Client: The target is a DUF2267 domain-containing protein from Rhodohalobacter mucosus: MGDIMQIKDYYVPVIHSFDFIDSEEETRESIKTVLGVLATSVSEEMVRDFSAQLPDWLDYDALRGENRNTISRIPADCKEVLKEEYGFDDTDAEALMYKVVAITVQNSTGNLGDLILELPDEWEEVFNQSPKRENVEDEPVI

The starting design is a 63-residue minibinder: LSRAEKEALLPRAKHRFYKAQRIYDHFRRVYEETGGLGNYRNAAQKYKEAGIAFRDMREEVAA

Folding the sequences together gives this model.
């Protein structure tokens, strides 16, 4: 009888399928980069709660262990790190960042309200999966 | 905290309240469309907590 409990790398199969990713190592490292940016933007306690629901290889130490201080970073900063570390262009870095977050939302057990509240506001649209096209009808009133 | 310090914190409490509201509205829609009860419950709890905190701060400043 098959069992669904063996899903340990639900990020890797999806992220590795991007045509701009060169290897499984780059896949794993880029996933850690995105989640590490989120993890350094929130408290250590939030990182422990967040990482506890992730696959074992994405534990607290993988995401935060080198960064003792919280440093608030926005999605644009995450894209710059991806471009600098992996040579992705802007479109590819954005696609990777959005997909890693989408996979996180899809597999979350229910603490994302806490997480998003601790993150800079700019992350709301990434978690909502609505890259700036939502509510564009509302031009700033003069 | 002094009154002046409380007055300086009021805009943060207001911002956090409306942010929690946006998060709640999003996960309510997700719940209604596809499920995800855990995130909906979590967002609802944070919205309630932020609302209470904002109201309490307003009352302390007004007193």
């Amino acid at each position: 009888m098959g069992d669904i409990m063996q899903i340990k790398d639900y990020y890797v199969p999806v992220i590795h399928s991007f045509d701009f990713i060169d290897s499984e190592e780059e896949t794993r490292e880029s996933i850690k980069t995105v989640l590490g940016v989120l993890a350094t933007s929130v408290s250590e306690e939030m990182v422990r709660d967040f990482s506890a629901q992730l696959p074992d290889w994405l534990d607290y130490d993988a995401l935060r262990g080198e960064n003792r201080n919280t440093i608030s970073r926005i999605p644009a900063d995450c894209k710059e790190v991806l471009k600098e570390e992996y040579g992705f262009d802007d479109t590819d870095a954005e696609a990777l960042m959005y997909k890693v977050v989408a996979i996180t939302v899809q597999n979350s057990t229910g603490n994302l309200g806490d997480l998003i509240l601790e993150l800079p506001d700019e992350w709301e649209e990434v978690f909502n999966q609505s890259p700036k096209r939502e509510n564009v009808e509302d031009e700033p009133v003069i | 905290l002094s009154r002046a310090e409380k007055e300086a914190l009021l805009p943060r409490a207001k911002h956090r309240f409306y942010k929690a509201q946006r998060i709640y509205d999003h996960f309510r829609r997700v719940y209604e469309e596809t499920g995800g009860l855990g995130n909906y419950r979590n967002a609802a709890q944070k919205y309630k907590e932020a609302g209470i905190a904002f109201r309490d701060m307003r009352e302390e400043v007004a007193a």

Where do they meet?

Consultant: Two binder helices face the target between Val105 and Lys132, so residues numbered above 100 are the target's and the rest are the binder's. The site offers hydrophobic Leu112, Ile116 and Leu117, acidic Asp114, Asp121 and Glu124, and a loop from Ser108 to Asn111. All structures and changes in binding here are computed, not measured. Each design is compared with the baseline, the best design so far.

Client: In helix 1, Arg16 rests against Leu117. What does Arg16→Ala do?

Consultant: It ranks worse. Alanine hardly reaches Leu117, suggesting that arginine's long stem provides useful cover for that leucine.

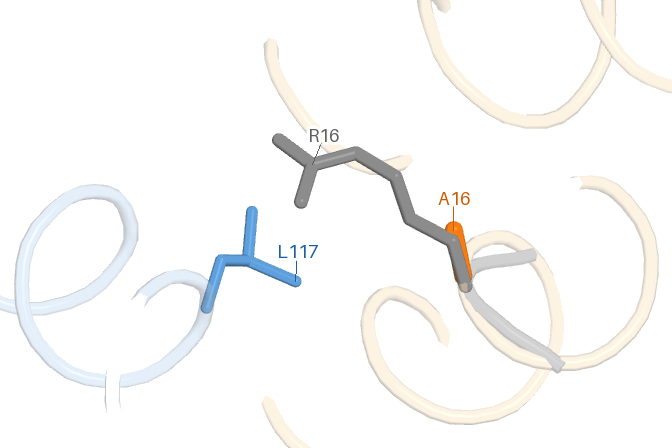
Arg16→Ala beside target Leu117, with the old side chain gray, the new one orange and the target blue. These views use one predicted model apiece and draw its polar contacts as dashes; only those that persist from model to model count as bonds in the text.

Client: Lys46, in helix 2, lies against Asp114 and Leu117 and forms a salt bridge with the aspartate. What about Lys46→Arg?

Consultant: That ranks better and becomes the baseline. Arginine retains the bridge and the Leu117 contact, though Asn39 and Asn42 lose some contacts. Its broad guanidinium group may pair better with the carboxylate.

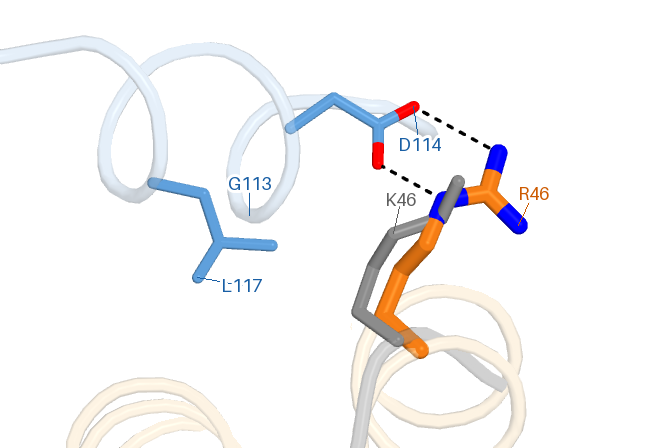
Lys46→Arg with target Gly113, Asp114 and Leu117.

Client: And Arg46→Tyr, facing the same Asp114 and Leu117?

Consultant: The design ranks far worse. Tyrosine touches both and hydrogen-bonds to Asp114, but the binder shifts. A neutral hydrogen bond seems a poor replacement for the charge pair.

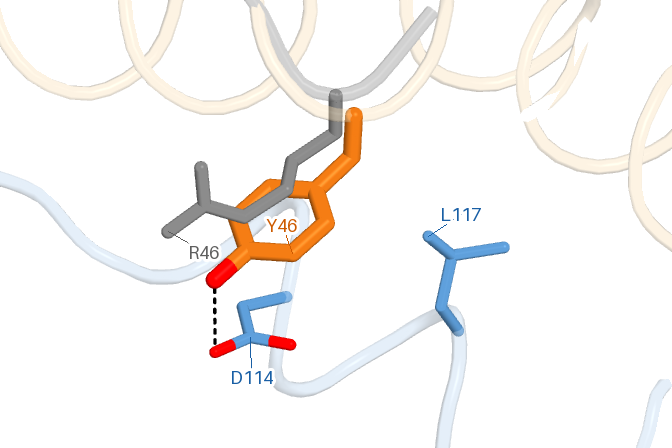
Arg46→Tyr with target Asp114 and Leu117.

Client: Arg29 in helix 1 has no consistent target partner. How does Arg29→Phe fare?

Consultant: It ranks about level, so arginine stays. The ring meets Lys132, but that peripheral contact apparently adds little.

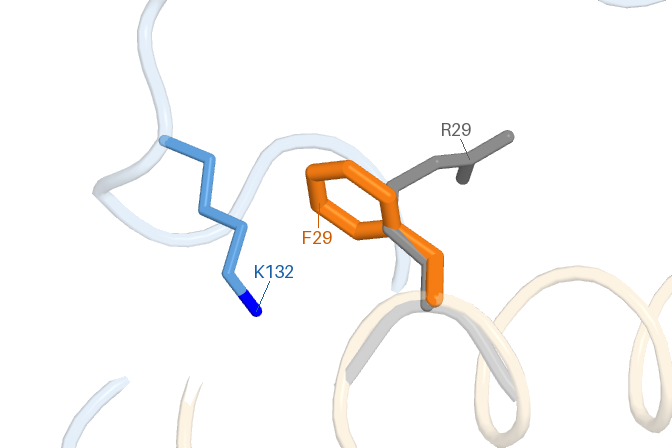
Arg29→Phe near target Lys132, with the old binder overlaid on the new pose.

Client: What about Pro11→Ala + Gly36→Glu? Neither the helix 1 proline nor the loop glycine holds a target contact.

Consultant: Together they rank better, and both carry forward. The pose adjusts and Glu36 leans on Thr109, while Ala11 remains without a partner. The new contact could help, as could removing a proline from a helix; their contributions cannot be separated.

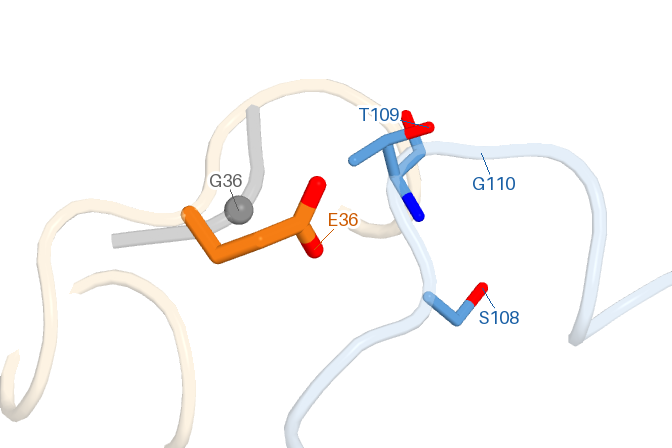
Gly36→Glu beside target Ser108, Thr109 and Gly110.

Client: In this baseline, Arg16 and its helix neighbour Ala20 only graze Leu117. What happens with Arg16→Ser + Ala20→Leu?

Consultant: The pair ranks worse. Leu20 settles against Leu117, but Ser16 makes no lasting contact and Arg46 loses its hold on Leu117. The new packing may simply displace the old, though neither substitution can be blamed alone.

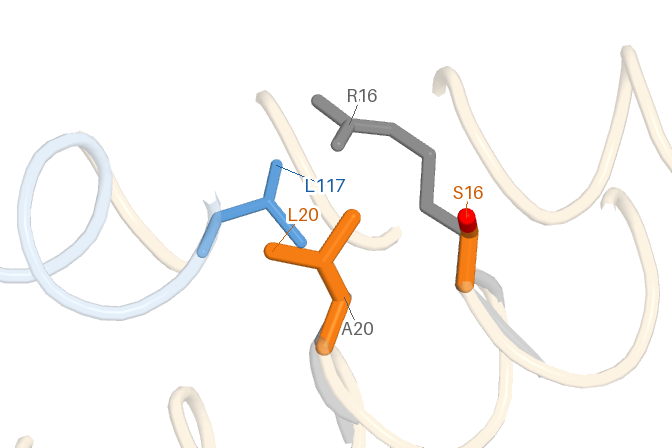
Arg16→Ser + Ala20→Leu around target Leu117.

Client: Ile23 in helix 1 sits on Ile116 and Leu117, and Gly38 in helix 2 brushes Thr109 and Gly110. How about Ile23→Phe + Gly38→Ala?

Consultant: This one ranks far worse. Phe23 keeps Ile116 but trades Leu117 for Glu124, Phe127 and Asn128, and Ala38 presses on Thr109. Lys19 and Asn39 both lose hydrogen bonding to the target backbone, so added bulk at either position may disturb them.

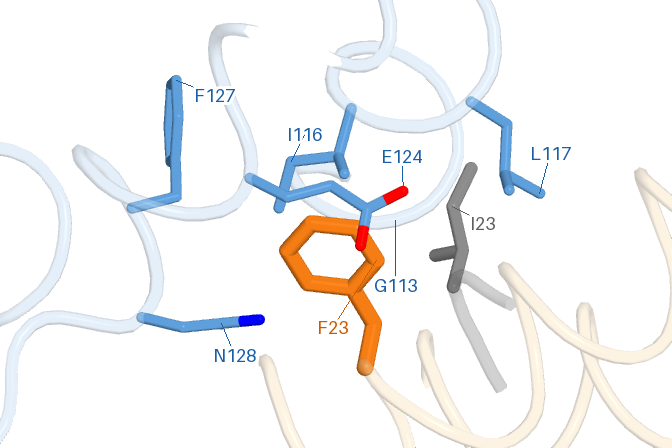
Ile23→Phe among target Ile116, Leu117, Glu124, Phe127 and Asn128.

Client: What does Arg46→Glu do where arginine pairs with Asp114 and covers Leu117?

Consultant: It ranks far worse. The Leu117 contact survives, but a negative charge now sits near Asp114, the binder moves, and Asn42 loses its bond to that aspartate. Repulsion is the likely cause, and together with tyrosine this argues for a positive charge here.

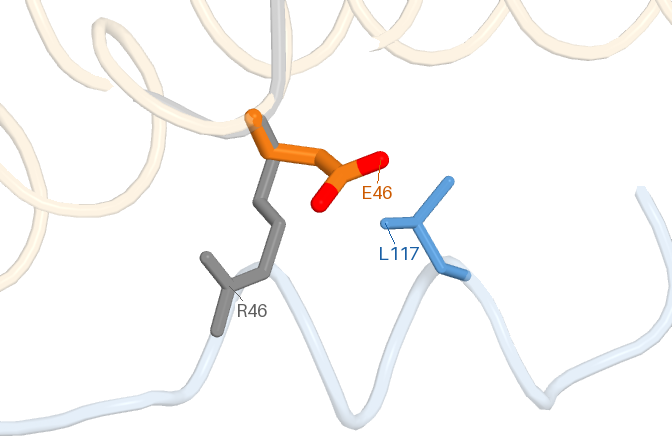
Arg46→Glu near target Leu117, with the old binder overlaid on the new pose.

Client: Lys19 in helix 1 hydrogen-bonds to the backbones of Ile116, Leu117 and Leu119, bridges to Asp121, and lies along Leu117 and Glu124. And Lys19→Ser?

Consultant: Serine ranks far worse. In a shifted pose, it manages only a hydrogen bond to Glu124. It presumably lacks the reach and charge to engage the backbone carbonyls and Asp121 together.

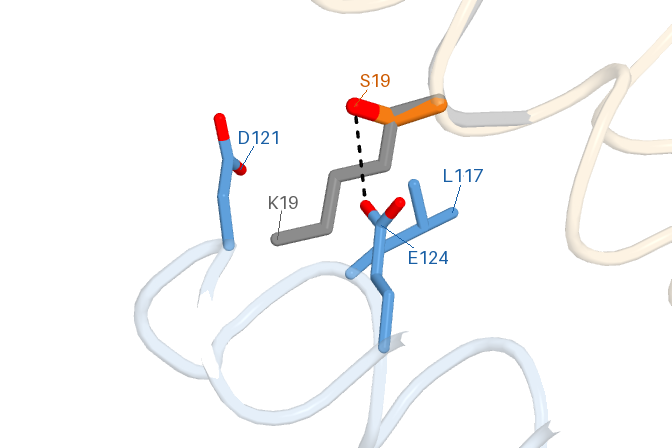
Lys19→Ser with target Leu117, Asp121 and Glu124, the old binder overlaid on the new pose.

Client: One turn along, Arg22 forms a salt bridge with Glu124. What of Arg22→Phe?

Consultant: That ranks worse. The ring lies against Glu124 and Asn128, while Lys19 picks up a bridge to Glu124 and loses its bond to Leu117. The packing apparently fails to repay the loss of arginine's charge.

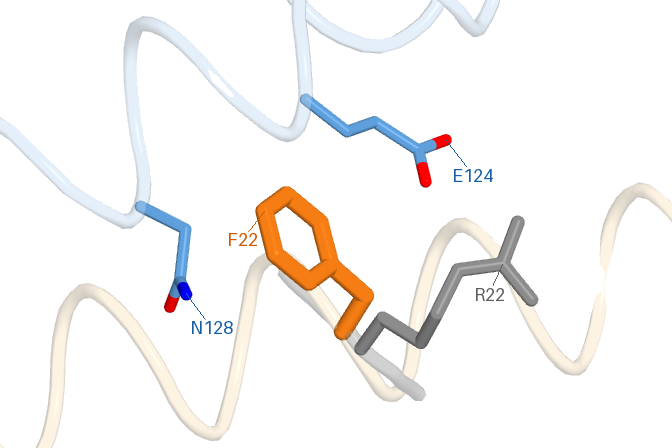
Arg22→Phe with target Glu124 and Asn128.

Client: Asn39 in helix 2 hydrogen-bonds to Ser108 and the backbones of Ser108, Asn111 and Leu112, and touches Gly110. How does Asn39→Trp do?

Consultant: It ranks far worse. Tryptophan contacts Val105, Gly110 and Leu112, but those hydrogen bonds vanish, the binder shifts and Glu36 leaves Thr109. This target loop seems to suit a small polar partner.

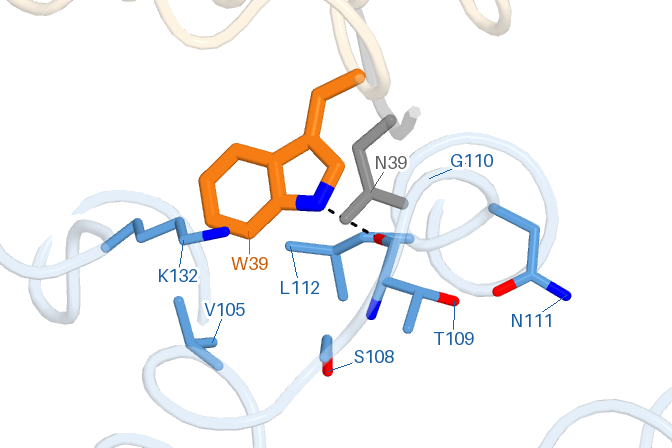
Asn39→Trp with target Val105, Ser108 through Leu112, and Lys132.

Client: And Asn39→Asp, against that same loop?

Consultant: The ranking is essentially unchanged, and asparagine stays. Aspartate bonds to the Asn111 and Leu112 backbones and touches Gly110 and Leu112, although the Ser108 bonds and Glu36's contact with Thr109 go. Keeping the size and part of the backbone bonding appears sufficient.

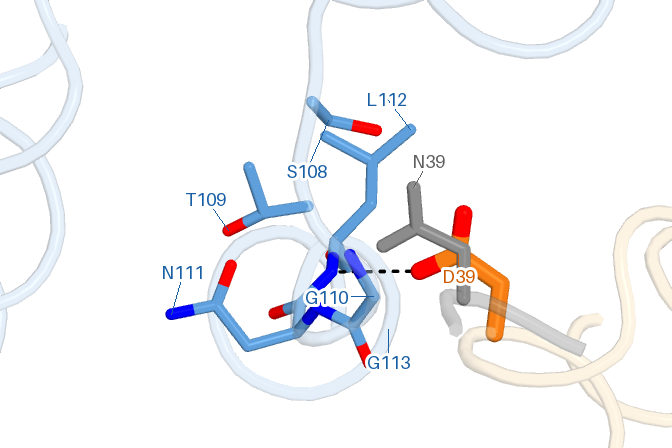
Asn39→Asp beside target Ser108 through Gly113.

Client: His26 in helix 1 leans on Asn128. What does His26→Leu give?

Consultant: A design that ranks better and becomes the baseline. Leucine nestles against Phe127 and Pro131, and Ile23 gains contact with Gly113. A nonpolar side chain probably matches the phenylalanine and proline rings better than histidine does.

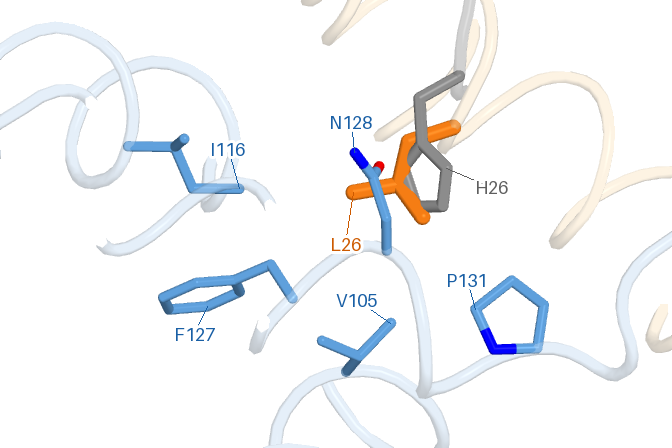
His26→Leu among target Val105, Ile116, Phe127, Asn128 and Pro131.

Client: Lys19 still holds Asp121 and the backbones of Ile116, Leu117 and Leu119. What about Lys19→Tyr?

Consultant: Tyrosine ranks far worse. It lies against Leu117, Asp121 and Glu124, but bonds only to the Ile116 backbone and forms no salt bridge. Taken with serine, this suggests that size cannot replace lysine's charged tip.

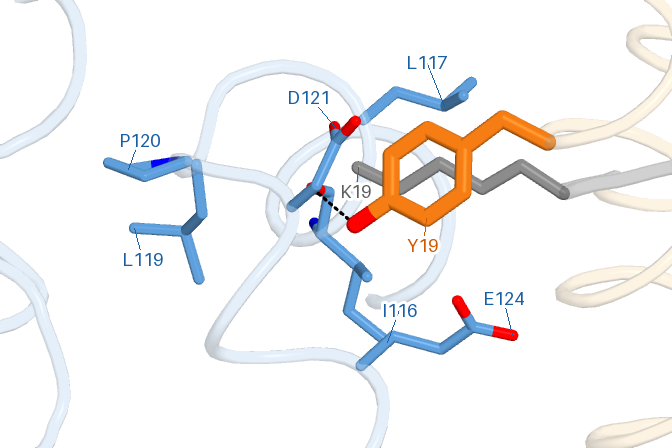
Lys19→Tyr with target Ile116, Leu117, Leu119, Asp121 and Glu124.

Client: Asn42 in helix 2 touches Asn111 and hydrogen-bonds to Asp114. And Asn42→Lys?

Consultant: It ranks about the same and is not kept. Lysine only skims both partners, so the contacts don't explain why the ranking holds.

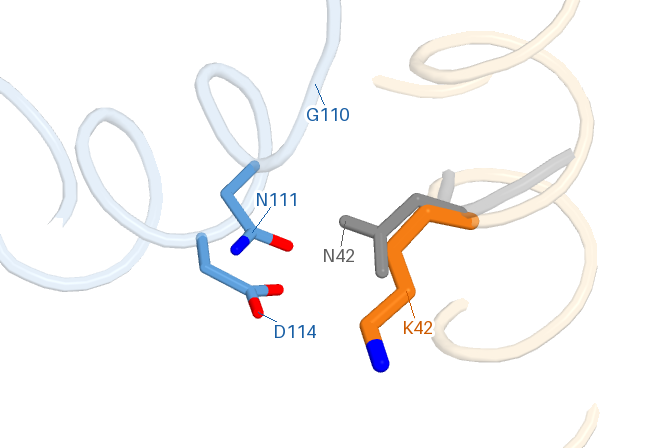
Asn42→Lys near target Gly110, Asn111 and Asp114.

Client: Val30 in helix 1 is just within reach of Val105 and Pro131. How does Val30→Ile compare?

Consultant: There is little to choose between them, so valine stays. Isoleucine meets Pro131 more fully, but the added surface may be too small to matter.

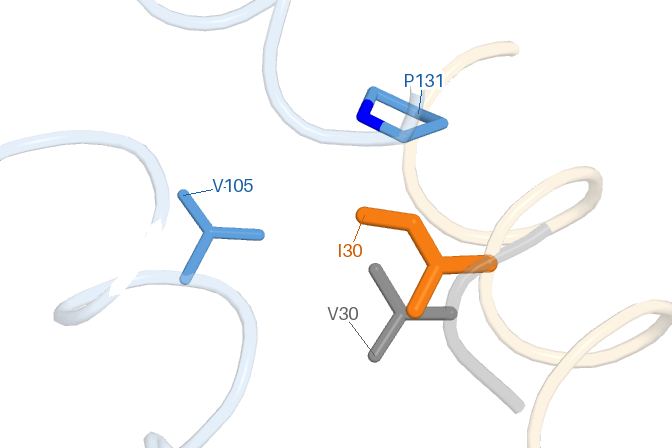
Val30→Ile with target Val105 and Pro131.

Client: Ile23 now covers Gly113, Ile116 and Leu117, and Gly38 grazes Gly110. What happens with Ile23→Lys + Gly38→Lys?

Consultant: The design ranks far worse. No reliable pose emerges, so its contacts are unknown. Burying a charge at position 23 or crowding the target loop at 38 could each be responsible.

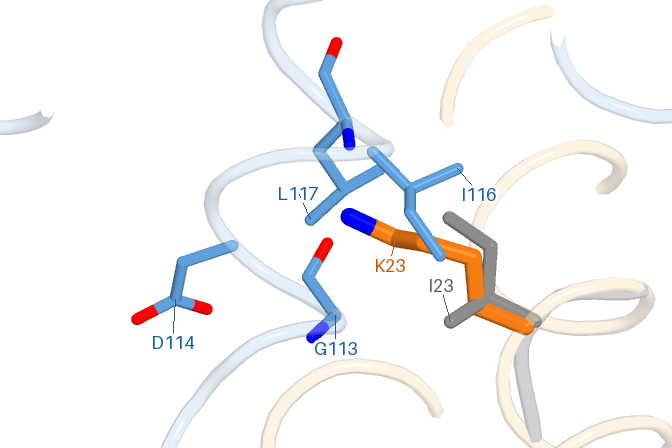
Ile23→Lys overlaid on the earlier design's pose, with target Gly113, Asp114, Ile116 and Leu117.

Client: Which design is best overall?

Consultant: The one carrying Pro11→Ala + His26→Leu + Gly36→Glu + Lys46→Arg. It ranks far better than the start in predicted binding, and its interface is confidently modelled: LSRAEKEALLARAKHRFYKAQRIYDLFRRVYEETGELGNYRNAAQRYKEAGIAFRDMREEVAA

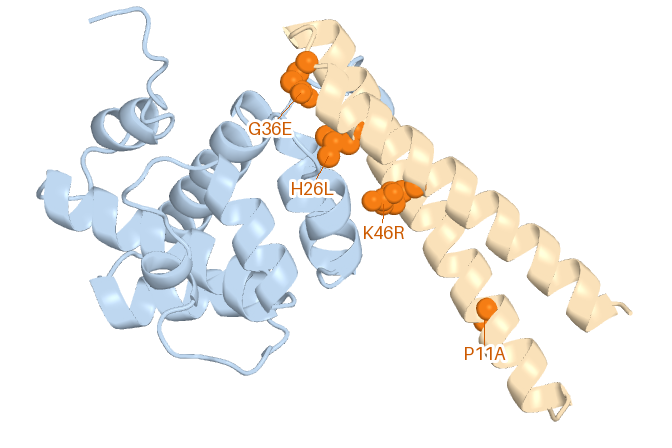
The final complex, with the target pale blue, the binder pale orange and the substituted side chains as orange spheres.

Client: So what does this target want from a binder?

Consultant: The predictions favor positive charges around a hydrophobic centre. Lys19 engages Asp121 and the nearby backbone, Arg22 pairs with Glu124, and Arg46 with Asp114. Nonpolar Ile23 and Phe27 cover the patch of Leu112, Ile116 and Leu117, while Leu26 extends the packing to Phe127 and Pro131. Position 39 suits a small hydrogen-bonding residue, asparagine or aspartate.

They disfavor removing those positive charges, trimming Arg16 or putting a large ring at 39. Enlarging 23 and 38 together also fares poorly, and extra packing at 29 or 30 offers no clear predicted gain.